Working through a nanobody interface with FliS

The target was the flagellar secretion chaperone FliS from Parasphingorhabdus, with this sequence: MPALSYTNKASLYQNVGRESHVAGASPHQLIDILFDELMLKLDQVIRFYNAGELGRALESRAKALSILSGLQVSLDHDNGGELAAALMEIYSEAARRINQSPSEKLPEQIESAQVIIGEIASAWKAIG

The starting binder was a nanobody of 125 residues: QVQLQESGGGLVQPGGSLRLSCAASGLTSSISIIGWFRQAPGKEREFVAMIDRSGGSTDYADSVKGRFTISRDNGKNTVYLQMDSLKPEDTAVYYCAARLFLSSRYSNPDLYISWGQGTQVTVSS

Structure prediction before any mutation:
């Protein structure tokens, strides 16, 4: 956490908040909202899968991957340095875990992604 | 991207010793923790030991405390696991793994995003 704690959080994600139409949200709050939405969609994948609603589970997965892609695209590699590169690797691994072929192991695959996303989300909230 | 390569596995008698090495390459400056895990046939991968970037913080599974020592080379991206007083129950494939953020949850393999291919350790008479 030291590297994340000392990084200017505005420099880690480019153009967030500056071009947003979400009224009243700071750049930090916007990224925090994205993490919350991502975790919610991942919870929905698990809940729909366990309820036997595979179609809805896959729809929620697609939404989760879209949010994750937005986090990846928003990274500012020019000003974020090695931390932005590390986050890109983490987001790529999370995406790989989420996007595996549907199987009886889908809940475990999603939970594994939630572990690494949750760690980042907690660290982000702590520096806010 | 972080790449990890284990070495040093082999066949050893009970009571013997082995030293495993984990060489890291690529985006190594972002590594906060290197951990060792092991997996015996039919079992889940289990935590063995961890060392942080500075080498000042280490931890071990209870089953290996006092017998295994994790260390790192200053100025190199190599971590070592010295395994002494080996027992047949230490037989497993040993993996090193890297994670990029510090956390007290270093025994959870899901927090590690880069893994080596593994090296076999067999403890048998």

No assay was run: every structure and binding outcome here is a computed prediction. Residues are numbered sequentially along each chain, without an antibody scheme.

The site lay on helices of FliS, where hydrophobic L83, A86, L87, I90, V115, I116 and I120 mingled with charged E82, E89, E93, R97 and E119. The nanobody met it mainly through its third binding loop, CDR3, with help from its first, CDR1. Each step made one change to the baseline, meaning the best design so far.

The first step was L102K in CDR3. Upon this change, the complex was predicted to form about as readily as before. The leucine had only grazed target M1 and P2, and the lysine grazed M1 and E119, while binder F101 gained a contact with target E119. Neither side chain at 102 engaged FliS closely, and the baseline stayed.

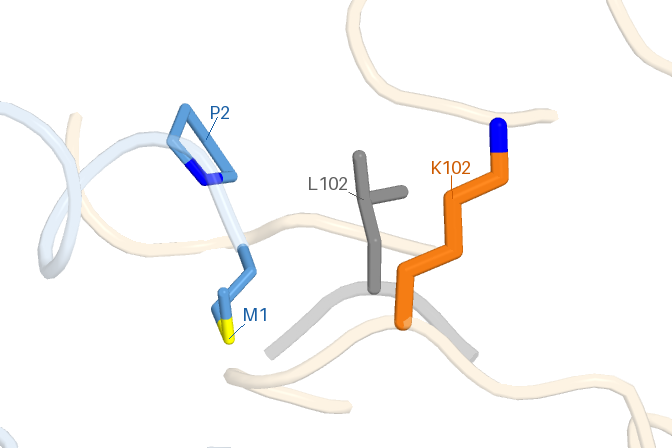
L102K near target M1 and P2, with the old side chain in gray, the new one in orange and target residues in blue. Throughout, dashed lines are the polar contacts of just the one model drawn; the text counts only contacts that most of the models share.

Scoring L102Y suggested much poorer binding. Where leucine had brushed target M1 and P2, the tyrosine variant could not be placed reliably on FliS at all. The ring may have been hard to accommodate, but such faint original contacts do not explain so large a drop.

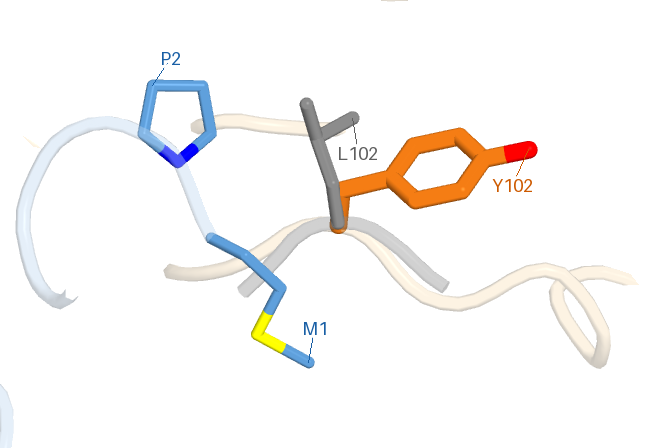
L102Y laid onto the baseline pose, beside target M1 and P2.

Once L100F was made in CDR3, the predicted interaction was roughly preserved. Leucine had rested against target A86 and I90, and phenylalanine kept both while also reaching E89. There seemed to be room for a larger hydrophobic group but no reward for it, so leucine stayed.

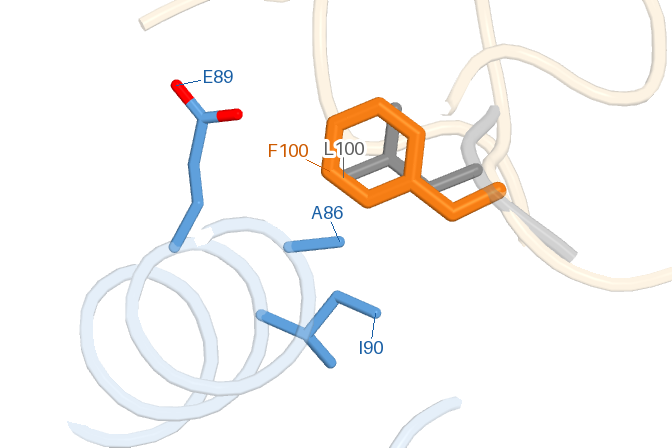
L100F with target A86, E89 and I90.

According to the structural model, L102V left binding essentially unaffected. Of leucine's two faint target contacts, M1 and P2, valine retained only M1. Next door, binder F101 traded its packing against target L83 and L87 for E119. The change was not kept.

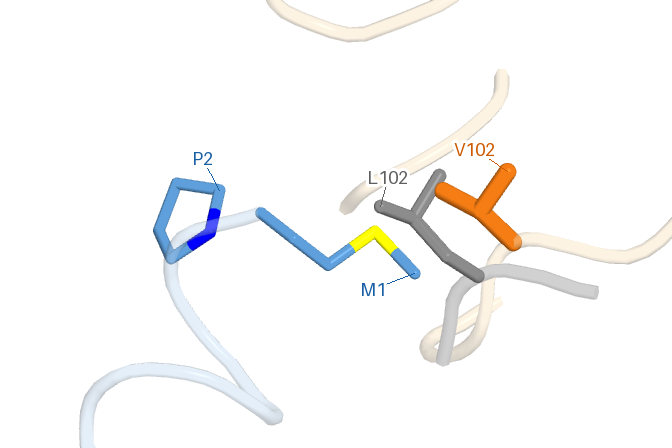
L102V beside target M1 and P2.

Upon the change L100G, the complex was predicted to form far less readily, and no dependable arrangement emerged. Glycine removed the side chain that had covered target A86 and I90, and it also makes a backbone more flexible. Since leucine and phenylalanine both served, this position probably needed hydrophobic bulk, for packing or for holding the loop's shape.

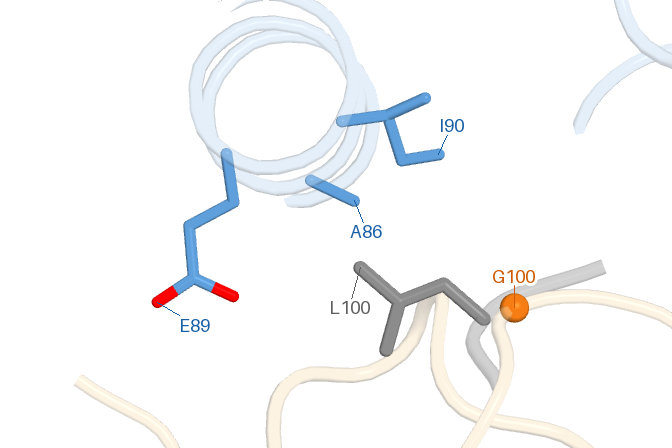
L100G laid onto the baseline pose, with target A86, E89 and I90.

Scoring S103F, also in CDR3, suggested about the same binding. Serine's hydrogen bond to target E119 gave way to a ring lying against I90, I116, E119 and I120. Binder S29 and S104 gained backbone hydrogen bonds to target E82 and E119, respectively, and binder I31 reached target A86. Meanwhile, binder R99 lost its salt bridge to target E119, and binder L100 and F101 let go of target A86 and L83. Gains and losses apparently cancelled, and the baseline stood.

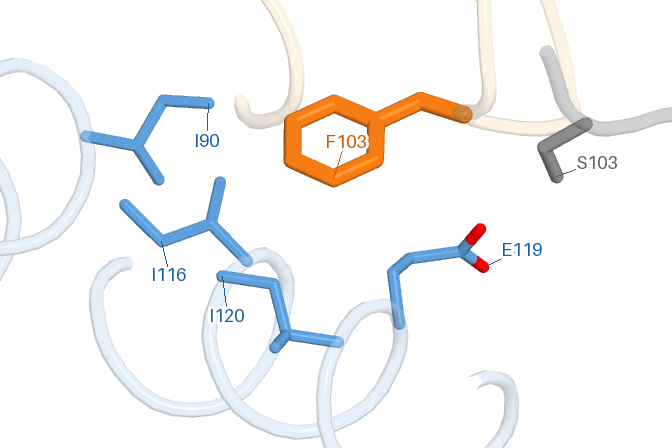
S103F among target I90, I116, E119 and I120.

Once I113G was made near the end of CDR3, the predicted interaction was severely undermined. Isoleucine had sat against target E89, I90 and E93, and without it the nanobody's placement became uncertain. Glutamates have nonpolar stems beneath their charged tips, so this patch may have offered more to a hydrophobic side chain than its sequence implied.

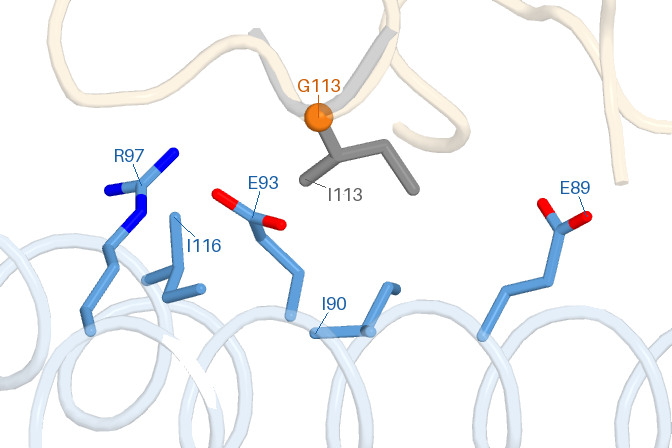
I113G laid onto the baseline pose, with target E89, I90, E93, R97 and I116.

According to the structural model, R99Y in CDR3 increased binding. Arginine had formed a salt bridge with target E119, whereas tyrosine leaned on target I90. Binder R105 took over the salt bridge and also packed against that glutamate, although binder L111 lost its hold on target V115. The loop may have benefited from adding a hydrophobic contact while keeping a charge pair. This design became the baseline.

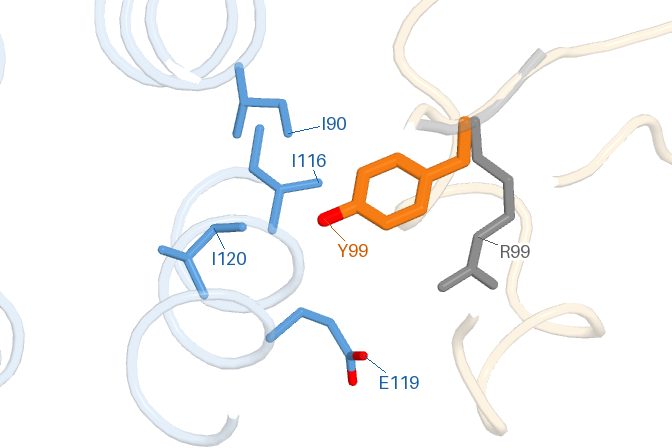
R99Y with target I90, I116, E119 and I120.

Upon the change I113T, the complex was expected to form far less readily. In the new baseline, isoleucine touched target E89, E93 and I116, and threonine kept only the latter two. Threonine is branched like isoleucine but shorter and polar, which suggested that reach and nonpolar surface mattered here.

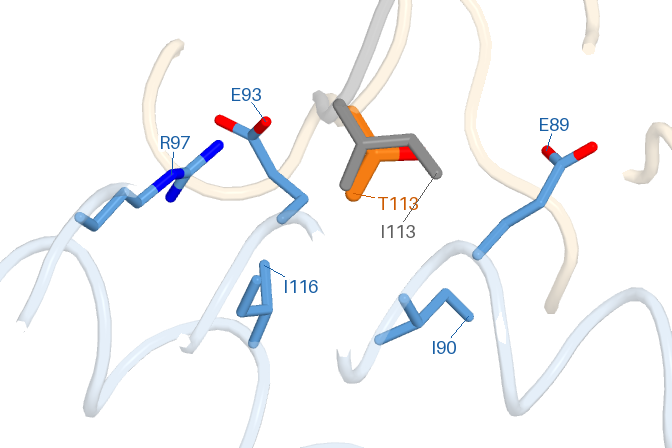
I113T with target E89, I90, E93, R97 and I116.

Scoring I113R suggested much poorer binding. Arginine could in principle pair with target E89 or E93, but no trustworthy complex emerged to replace isoleucine's packing against them and I116. Taken with glycine and threonine, this pointed to a need for a well-fitting hydrophobic side chain, and isoleucine stayed.

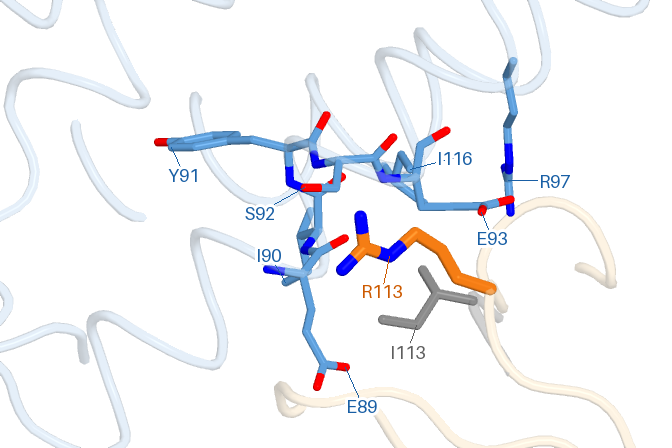
I113R laid onto the baseline pose, with target residues including E89, I90, E93 and I116.

Once F101K was made in CDR3, the modelled interaction was badly weakened. Phenylalanine had nestled among target L83, L87, I90 and I120, while lysine found no lasting partner. Burying a charge in such an oily patch is costly, a likely reason for the drop. Binder L102 and L111 picked up contacts, but binder R105 and I113 shed some, and the change was discarded.

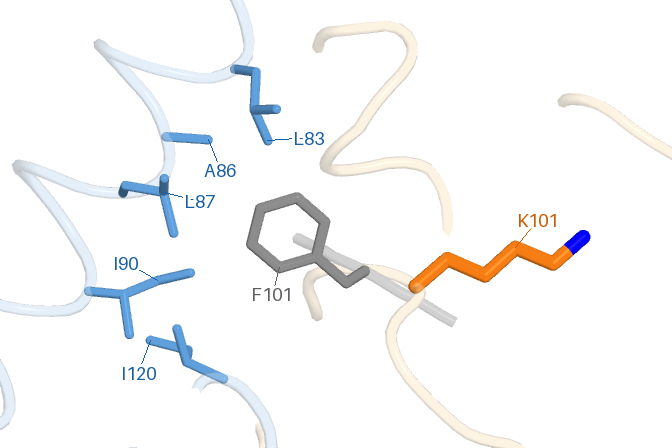
F101K with target L83, A86, L87, I90 and I120.

According to the structural model, N108Q in CDR3 decreased binding. Asparagine and the slightly longer glutamine both merely skimmed target V115, so the contacts offer no explanation. Asparagine was retained.

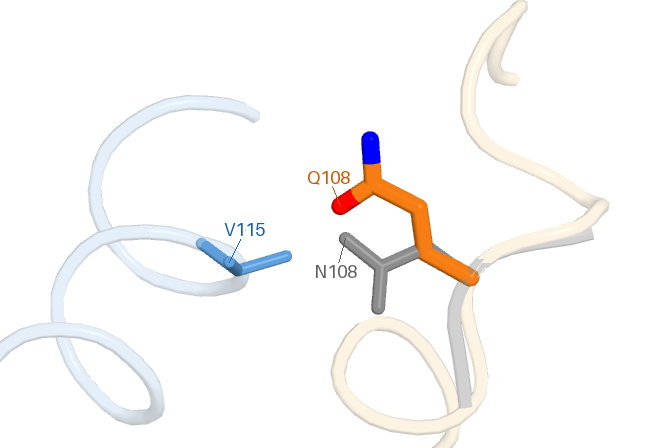
N108Q beside target V115.

Upon the change L27D in CDR1, the complex was predicted to form about as readily as the baseline. Leucine had lain against target A85 and E89. Aspartate put a negative charge close to that glutamate, and binder S29 lost its hydrogen bond to target E82. Tolerance of such unfavorable chemistry suggested that this part of the interface carried little load. The change was not adopted.

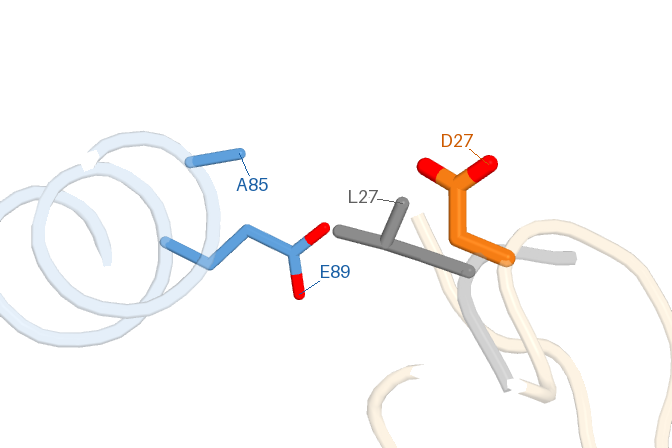
L27D with target A85 and E89.

Scoring F101L suggested better binding. Leucine kept phenylalanine's contacts with target I90 and I120 but gave up L83 and L87, and binder L100 came away from target I90. The contacts alone therefore do not explain the gain. Perhaps leucine, hydrophobic where lysine was charged, fitted the patch more easily than a rigid ring. F101L joined R99Y in the baseline.

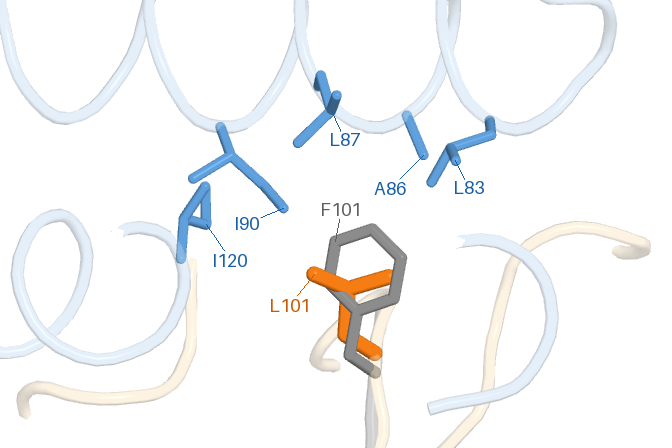
F101L with target L83, A86, L87, I90 and I120.

Once S30T was made in CDR1, the computed interaction stayed much as it was. Serine and threonine each made only glancing contact with target E82 and A86, so the extra methyl group seemed to have little to do. Binder Q1 and L27 lost packing against target E89 and A85, respectively, at no evident cost. Serine stayed.

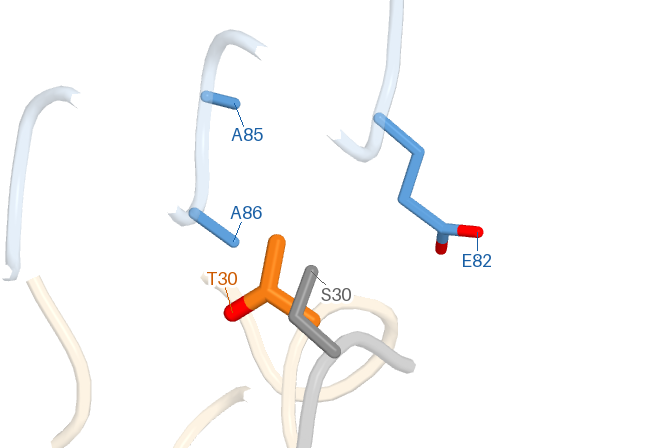
S30T near target E82, A85 and A86.

According to the structural model, L27F left binding about the same. Leucine had touched target A85 and E89, while the ring touched only E89. Binder Q1 stopped packing against target E89, as did binder I113 against target I116. With aspartate also tolerated, position 27 looked undemanding, and the baseline held.

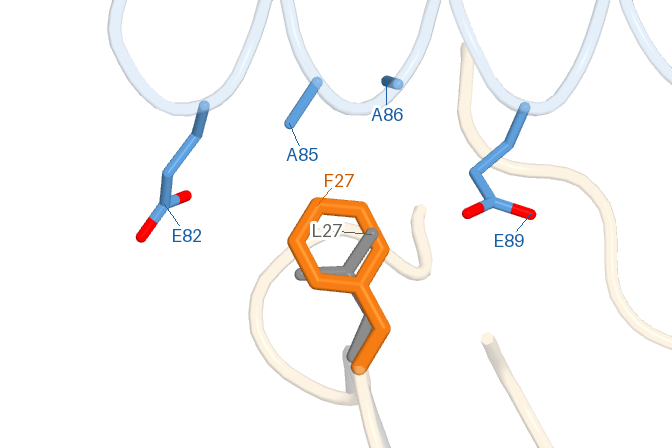
L27F with target E82, A85, A86 and E89.

Upon the change Y99Q, the complex was predicted to form more readily. Tyrosine had rested on target I90, whereas glutamine made no persistent contact with FliS. Binder L100 regained target I90, and binder L101 spread onto target L83 and A86, although binder S103 lost its hydrogen bond to target E119. Across arginine, tyrosine and glutamine, position 99 seemed to matter through how it let its neighbors settle. The change was kept.

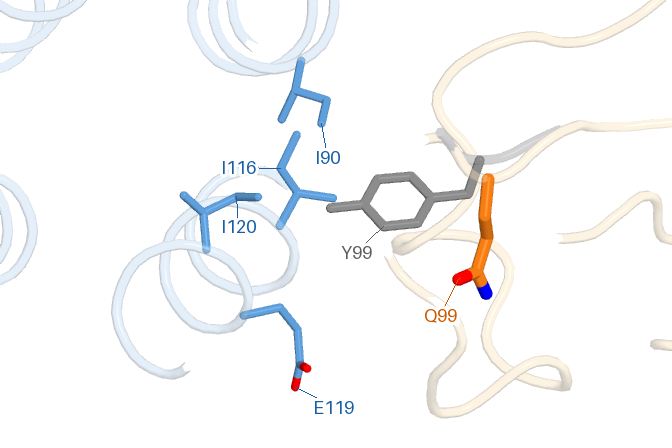
Y99Q with target I90, I116, E119 and I120.

The best design carried R99Q and F101L relative to the start, and was predicted to bind far better, with a confidently modelled interface: QVQLQESGGGLVQPGGSLRLSCAASGLTSSISIIGWFRQAPGKEREFVAMIDRSGGSTDYADSVKGRFTISRDNGKNTVYLQMDSLKPEDTAVYYCAAQLLLSSRYSNPDLYISWGQGTQVTVSS

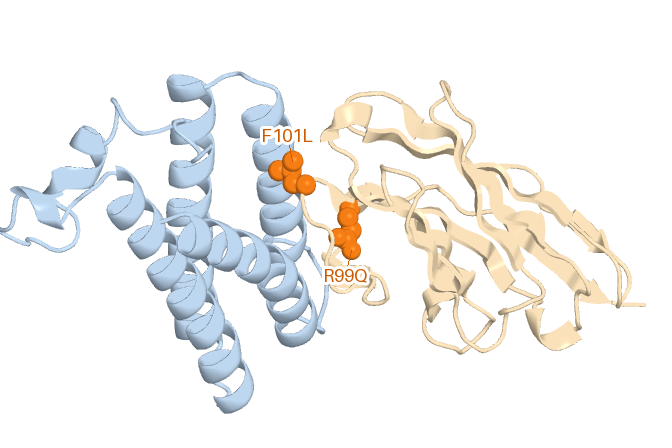
The whole final complex, with FliS in pale blue, the nanobody in pale orange and the side chains that differ from the start as orange spheres.

For this face of FliS, the predictions favored a hydrophobic core built from CDR3. Binder L100, L101 and I113 all converged on target I90, with L101 also covering target L83, A86 and L87. Position 100 accepted leucine or phenylalanine, position 101 did best with leucine, and position 113 preferred isoleucine to everything else tried. Beside this core, position 99 did best with glutamine, which left the packing to its neighbors. Binder L102 and L111 extended the nonpolar contact to target I120, V115 and I116.

Polar contacts surrounded the core in the final model, though the residues making them were never varied. Binder S104 and R105 engaged target E119, binder D110 and Y112 made backbone hydrogen bonds with target R97, and D110 also bonded to target S112. Binder Q1 and S29 bonded to target E89 and E82. Nearby, CDR1 positions 27 and 30 tolerated changes without benefit.

The predictions argued against glycine at binder positions 100 and 113, a positive charge at 101 or 113, threonine at 113, tyrosine at 102 and, less strongly, glutamine at 108. Despite the site's many glutamates, they favored medium-sized hydrophobic side chains at its center, with charges kept to the rim.